The starting design is a 67-residue minibinder that lays its first helix across a mostly helical face of its target, an Excalibur calcium-binding domain-containing protein from Agrobacterium vitis.

Target sequence: MALYFTALTMLPLVSCANVPASEHITAANMVETIPTETLWSMLSAASSDFEMRPVEAELVSRGSMVNGTEYVGRRTASSVGTRMFARAPNQPSGLNCSNFASPAAAQRYFLLAGGPTRDVDGLDRDGDGFACEFGNVIRQNSLRFSANSSKRKTHAEVEPSGCYVGPRGGTYTITASGRKNYGGC

Starting binder sequence: QKLSLSQKYFKLVLLKVIIAEMGPPPGNYTLENFRKAAEEAKKLFGIDLSPEQVEEIYELYKEEQNQ

Folding the sequences together gives this model.
């Protein structure tokens, strides 16, 4: 009578929740030494969020968001906003999200501190495994590249109302009336 | 040392990527492919894997191939 109980309790959600904090720390440290090209190959070959998280955080921190048909967030964007990790309701806050130079910096720190298994600073309060604004980076990059692969415009491969860069470096869209909208990007 | 399960999964992904760059087509990699990939990982990235750890990773690879 071996053991339906054991198989049932281990199968559905256990692999992500069972990863000790020390394993996240080890993986996050390891990817720092790996060249960007190899990280892209690893992202394509990865089979779980455990393997993908440290690779994606490192790629974004290097400014590498797409490589061929692969892009940051292709398989992980569906997890944004989905509670996968329990969080205590009165968990003390350590560092604030504003303490980090970028969302990728926040995510790397979170992993190096044992996230997502451990969230000592309260950086991932919804428990989706993405610290601070990193989930938004993942989601927005996925939308950008999934839309580009399925939508091609005849006008210079860019929509007429796309993002433009002004003379001072600000970004804007052009409204239907022809005016600049600096809040539109 | 024995590798934890999580370490085996992560290092399996790395070694498969290295093997693919070395030339074998995907599928049915051998233990010798893994041994050579581990030597390359040390040379290129400074990642040390003992022969026993390489065998642990290879056994996990075989389990994945049999699913």
């Amino acid at each position: 009578m071996a053991l339906y109980f054991t198989a049932l309790t281990m199968l559905p959600l256990v692999s992500c929740a069972n990863v000790p904090a020390s394993e996240h720390i080890t993986a996050a440290n390891m990817v720092e030494t790996i060249p960007t090209e190899t990280l892209w190959s690893m992202l394509s070959a990865a089979s779980s969020d455990f393997e993908m998280r440290p690779v994606e955080a490192e790629l974004v921190s290097r400014g590498s968001m797409v490589n061929g048909t692969e892009y940051v967030g292709r398989r992980t964007a569906s997890s944004v906003g989905t509670r996968m990790f329990a969080r205590a309701p009165n968990q003390p806050s350590g560092l604030n999200c504003s303490n980090f130079a970028s969302p990728a910096a926040a995510q790397r720190y979170f992993l190096l501190a044992g996230g997502p298994t451990r969230d000592v600073d309260g950086l991932d309060r919804d428990g989706d495994g993405f610290a601070c604004e990193f989930g938004n980076v993942i989601r927005q990059n996925s939308l950008r590249f999934s839309a580009n692969s399925s939508k091609r415009k005849t006008h210079a491969e860019v929509e007429p109302s796309g993002c433009y860069v002004g003379p001072r470096g600000g970004t804007y869209t052009i409204t239907a009336s022809g005016r600049k909208n600096y809040g539109g990007c | 040392q024995k590798l934890s399960l999580s370490q085996k999964y992560f290092k399996l992904v790395l070694l498969k990527v290295i093997i693919a760059e070395m030339g074998p087509p995907p599928g049915n990699y051998t233990l010798e492919n893994f041994r050579k990939a581990a030597e390359e990982a040390k040379k290129l990235f400074g990642i040390d894997l003992s022969p026993e750890q390489v065998e642990e990773i290879y056994e996990l690879y075989k389990e994945e191939q049999n699913q």

All structures and outcomes here are computed, and none has been confirmed by experiment.

At the start of that helix, binder Ser4 hydrogen-bonds to target Glu23. Binder Ser6 and Gln7 also rest against Glu23, and Ser6 reaches target Phe50. In the middle, binder Phe10 sits among target Ala27, Met30, Val31, Met42, Phe50, Glu51 and Pro54. Further along, binder Val13, Leu14 and Val17 gather around target Met42, with Val13 also meeting Ala45, Ala46 and Glu51, and Val17 meeting Ser41. Outside this helix, binder Phe45 touches target Pro35, and binder Ile47 touches target Met30. Each variant is built on the running best, which is initially this design.

Versus the running best, the F45R variant is predicted to be the weaker binder. Phe45, in the binder's second helix, rests on Pro35 in a target loop, and with arginine there the complex cannot be modelled reliably. Aromatic rings stack well against proline, so a flexible, charged side chain is probably a poor substitute.

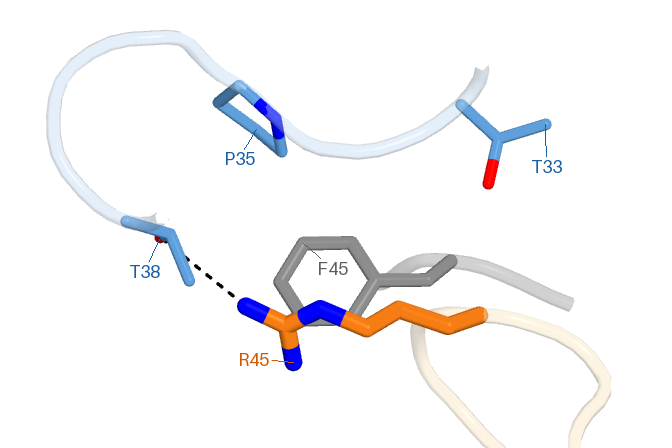
F45R near target Thr33, Pro35 and Thr38, with the old side chain in gray, the new one in orange and target residues in blue. Dashes in these pictures mark polar contacts in a single prediction; a bond that most other predictions lack is treated as absent in the text.

The thing to know about K11I+L14S is that it is expected to weaken the interaction with the target. In the binder's first helix, Lys11 only grazes target Met30, while Leu14 lies against target Met42. The variant has no dependable placement. Trading leucine for a small polar serine may strip nonpolar cover from the methionine, but the two mutations arrive together and neither can be blamed alone.

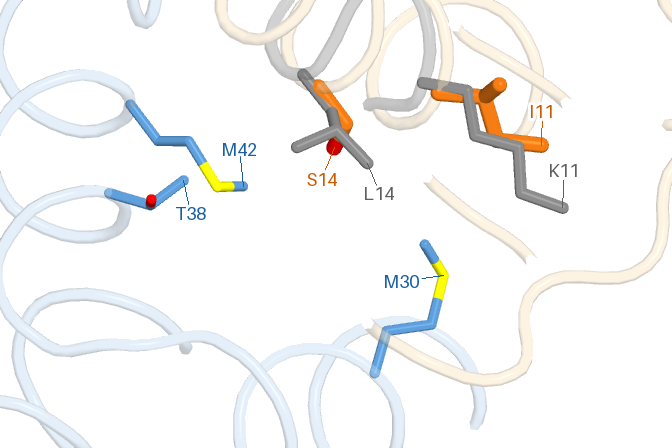
K11I+L14S beside target Met30, Thr38 and Met42.

In the V17F variant, predicted recognition of the target is poorer than in the running best. Binder Val17 fits against Ser41 and Met42 on a target helix, and how the phenylalanine version would dock is uncertain. Both side chains are hydrophobic, so the likely problem is size: a ring may be too bulky where two helices approach closely.

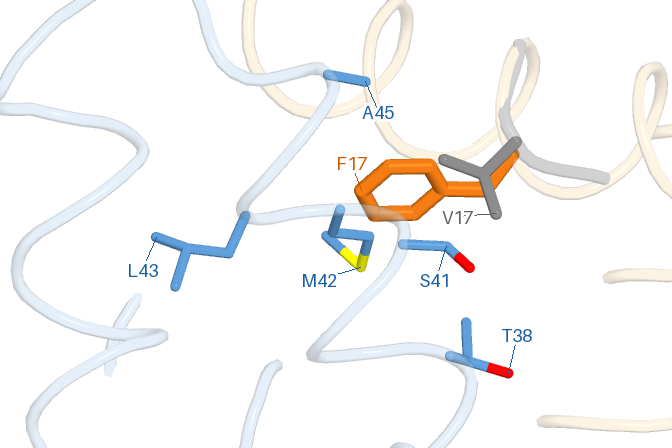
V17F laid onto the earlier design's pose, with target Thr38, Ser41, Met42, Leu43 and Ala45.

Versus the running best, the F45Q variant is computed to bind less well. The binder again gives up the ring that lies on target Pro35, and no trustworthy arrangement emerges. Glutamine is neutral, so arginine's charge cannot explain both results. What the two mutations share is the loss of a flat, nonpolar surface, which is probably what the proline favors.

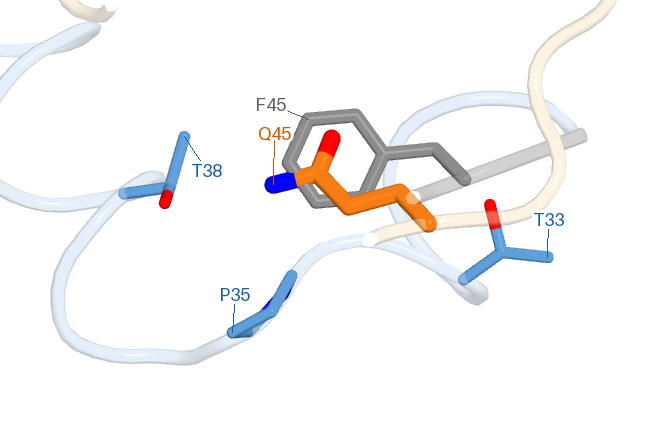
F45Q beside target Thr33, Pro35 and Thr38.

The thing to know about F10K is that it weakens the modelled interaction. Binder Phe10 occupies the center of the site, among target side chains that include Ala27, Met30, Val31, Met42 and Phe50. With lysine, the binder's position becomes uncertain. Target Glu51 could in principle offer a salt bridge, but burying a charge in such oily surroundings probably costs more than that would repay.

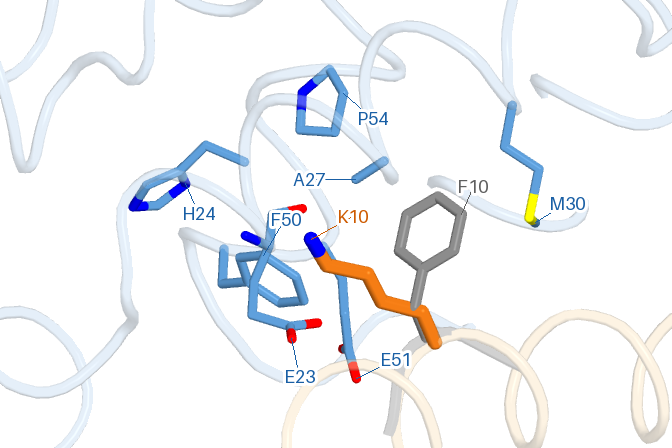
F10K laid onto the earlier design's pose, with target Glu23, His24, Ala27, Met30, Phe50, Glu51 and Pro54.

In the L14V variant, recognition of the target is expected to fall below that of the running best. Binder Leu14 leans on target Met42, and the valine version finds no convincing fit. Valine is still hydrophobic, but it is shorter and branches next to the backbone. It may fall short of the methionine, and it is also less suited to a helix.

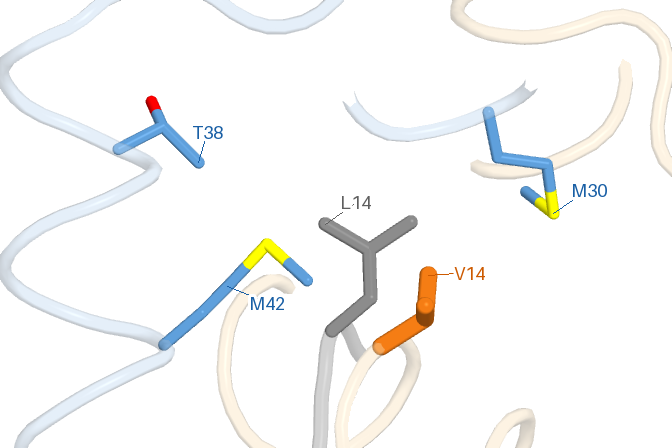
L14V beside target Met30, Thr38 and Met42.

Versus the running best, the L14Q variant is probably the weaker binder, according to the prediction. Glutamine has enough length to stand in for leucine, yet the contact with target Met42 gives way to an unreliable model. Reach alone therefore seems insufficient, plausibly because a polar amide gains little from lying against methionine.

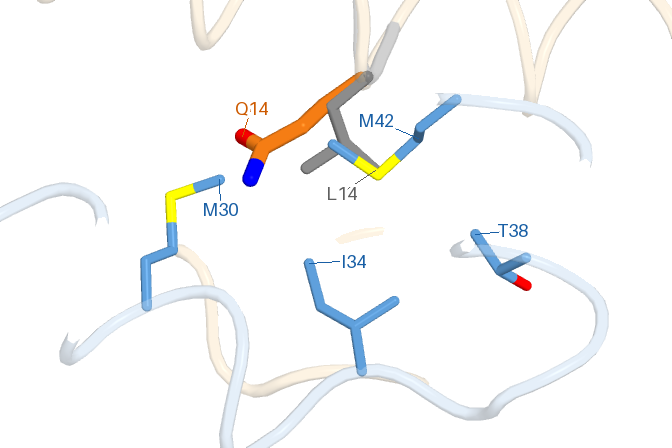
L14Q laid onto the earlier design's pose, with target Met30, Ile34, Thr38 and Met42.

The thing to know about L14M is that it is predicted to loosen the binder's hold on the target. Methionine is nonpolar, long and comfortable in a helix, so it looks like a natural partner for target Met42. Even so, the docking is unresolved, and the contacts do not explain why. Leucine's branched, less flexible shape may matter as well as its hydrophobicity.

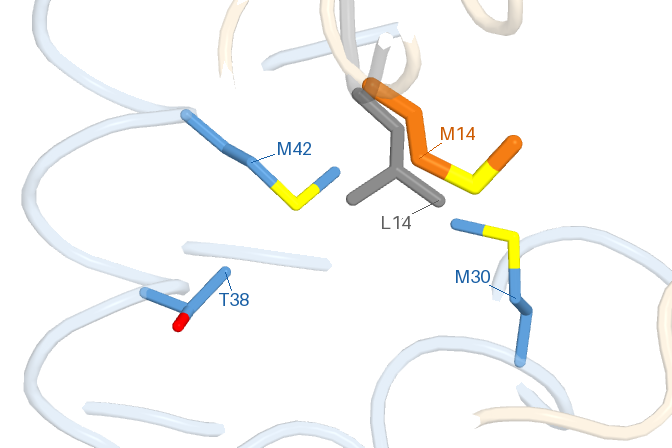
L14M beside target Met30, Thr38 and Met42.

In the S6T+I47V variant, computed recognition of the target is poorer than in the running best. Binder Ser6 lies against target Glu23 and Phe50, while Ile47, in a binder loop, meets target Met30. No reliable complex is obtained after the changes. Threonine's extra methyl group could crowd the first site, or valine's shorter reach could loosen the second; this pairing cannot separate the two.

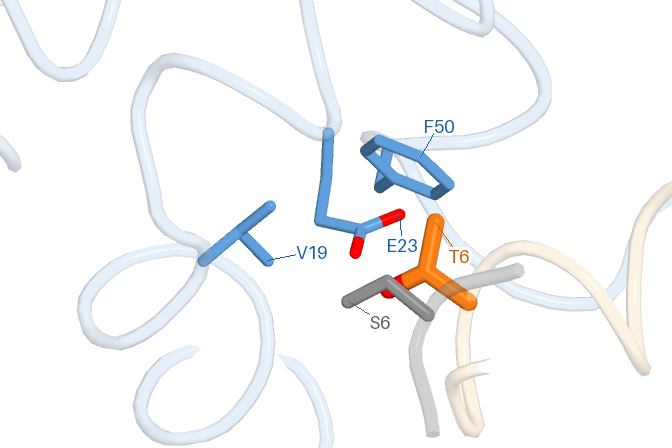
The S6T mutation beside target Val19, Glu23 and Phe50.

Versus the running best, the L14Y+V17Q variant is expected to bind more weakly. Both original binder side chains press against target Met42, with Val17 also touching Ser41, and the variant cannot be placed with confidence. Each replacement is larger and more polar, so either might disturb the close nonpolar fit around the methionine.

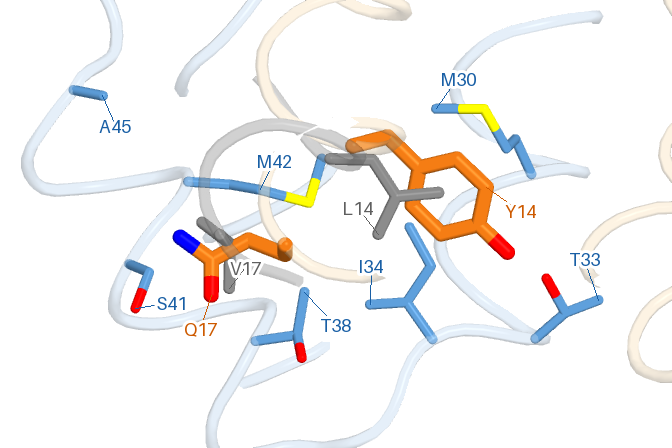
L14Y+V17Q among target Met30, Thr33, Ile34, Thr38, Ser41, Met42 and Ala45.

The thing to know about S6Y+F45S is that it reduces the predicted strength of the interaction. It puts a large ring where binder Ser6 meets target Glu23 and Phe50, and removes the ring that covers target Pro35. The resulting geometry is uncertain. Since both single mutations of Phe45 also fare worse, F45S could account for the result, and it says little about tyrosine at position 6.

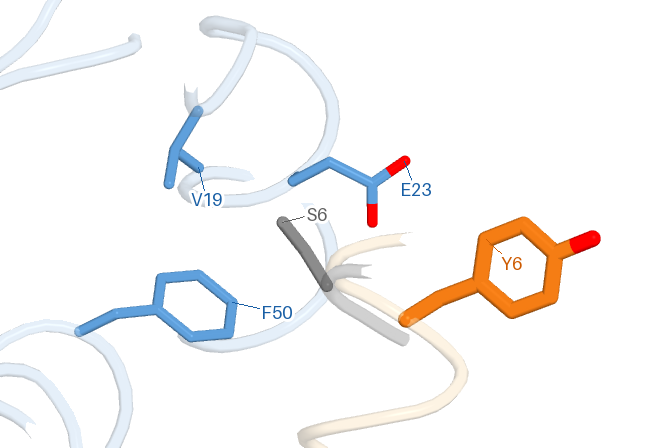
The S6Y mutation laid onto the earlier design's pose, with target Val19, Glu23 and Phe50.

In the L14A variant, modelled recognition of the target is worse than in the running best. Alanine favors helices but probably cannot span the distance to target Met42 as leucine does, and the binder has no well-defined placement. Taken together, the mutations at binder position 14 suggest a need for leucine's particular combination of length, shape and nonpolar character. None of the mutations so far is kept.

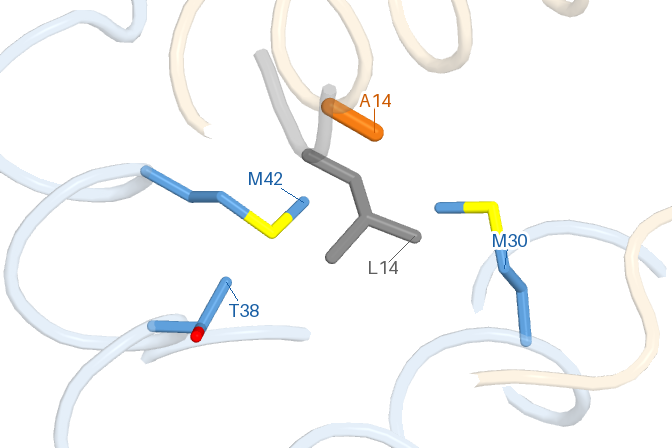
L14A beside target Met30, Thr38 and Met42.

Versus the running best, the F10L variant is predicted to be the stronger binder. Leucine keeps the contacts with target Ala27, Met30 and Glu51, while giving up those the ring makes with Val31, Met42, Phe50 and Pro54. Elsewhere, binder Phe45 gains a contact with target Ile34. Binder Ser6 now meets Glu23 through a hydrogen bond instead of close packing, and binder Val13 draws away from Glu51.

A residue that touches less of the target can thus make the better design. The contacts alone do not explain this, but a smaller side chain that stays nonpolar, unlike lysine, may let the helix settle more comfortably. F10L is carried forward as the running best.

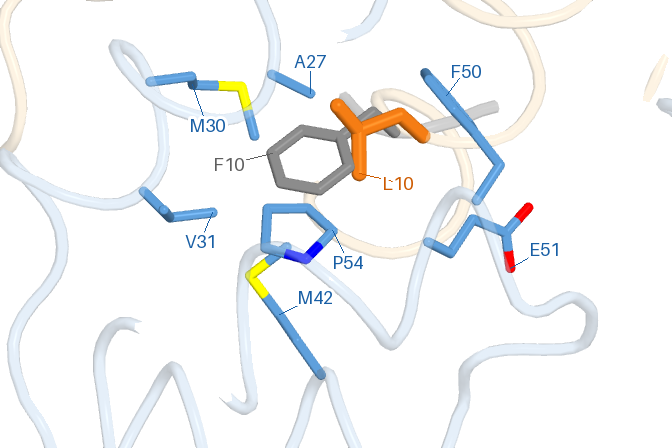
F10L among target Ala27, Met30, Val31, Met42, Phe50, Glu51 and Pro54.

The thing to know about Q7E is that it is expected to weaken the interaction greatly. In the running best, binder Gln7 lies against target Glu23 and hydrogen-bonds to it. With glutamate, no credible docking remains. The shape hardly changes, but a hydrogen-bond donor becomes a negative charge facing another negative charge, so repulsion is a likely cause. Gln7 is retained.

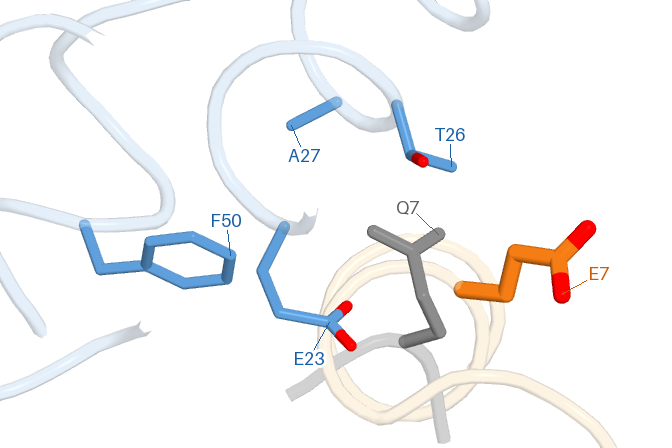
Q7E beside target Glu23, Thr26, Ala27 and Phe50.

In the S6A+K11G variant, predicted recognition of the target is greatly improved over the running best. Before the change, binder Ser6 hydrogen-bonds to target Glu23 and touches Phe50, and binder Lys11 rests on target Met30. Afterward the binder shifts. Ala6 nestles among target Glu23, Thr26, Ala27 and Phe50 and hydrogen-bonds to Glu23 through the backbone, while Gly11 only brushes Met30. Binder Leu5 joins in, with its own backbone hydrogen bond to Glu23 and contacts with Glu23 and Phe50.

The shift costs the hydrogen bond from binder Gln7 to Glu23, along with the contacts of binder Phe45 with Ile34 and binder Ile47 with Met30. Smaller side chains plausibly let the helix sit closer, bringing the free backbone NH groups of its first turn to the glutamate. Neither mutation is tested alone, so the credit belongs to the pair, and both are kept. That the design does so well without Gln7's hydrogen bond also suggests that Q7E suffers mainly from its charge.

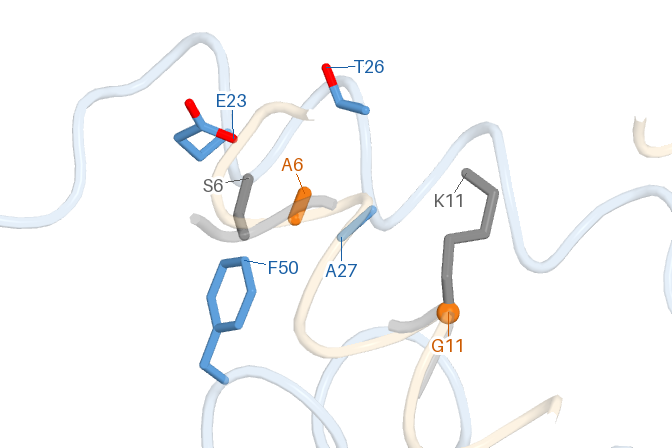
S6A+K11G with the old binder laid onto the new pose, showing target Glu23, Thr26, Ala27 and Phe50.

The best design overall is S6A+F10L+K11G. It is predicted to bind far better than the starting design, and its interface is modelled with confidence.

Final binder sequence: QKLSLAQKYLGLVLLKVIIAEMGPPPGNYTLENFRKAAEEAKKLFGIDLSPEQVEEIYELYKEEQNQ

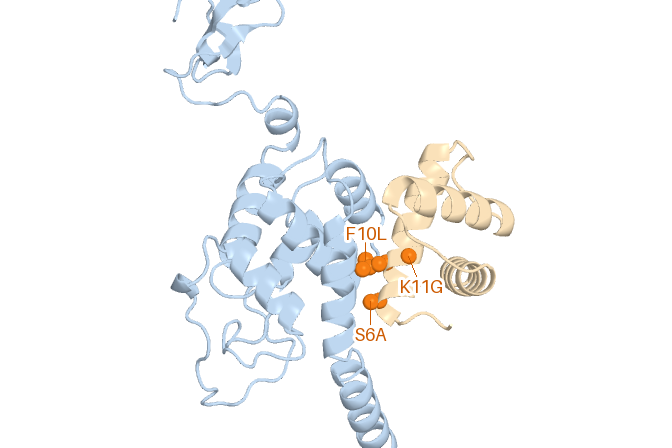
The whole final complex, with the target in pale blue, the binder in pale orange and the side chains that differ from the start as orange spheres.

For this target, the predictions favor a closely seated helix whose first turn meets target Glu23, through hydrogen bonds from binder Ser4 and the backbone at Leu5 and Ala6. They favor small residues at binder positions 6 and 11, at least as a pair, and leucine over phenylalanine or lysine at position 10, facing target Ala27 and Met30. Around target Met42, they favor keeping binder Leu14 and the compact Val17. Binder Val13 shares that patch and Tyr9 touches target Glu51, though neither is varied. At binder position 45, an aromatic ring appears to suit target Pro35 and, in the final design, Thr38.

The predictions argue against a negative charge at binder position 7 beside target Glu23, a positive charge at position 10, bulk at position 17 and polar replacements at position 45. At position 14, even conservative substitutes for leucine are disfavored.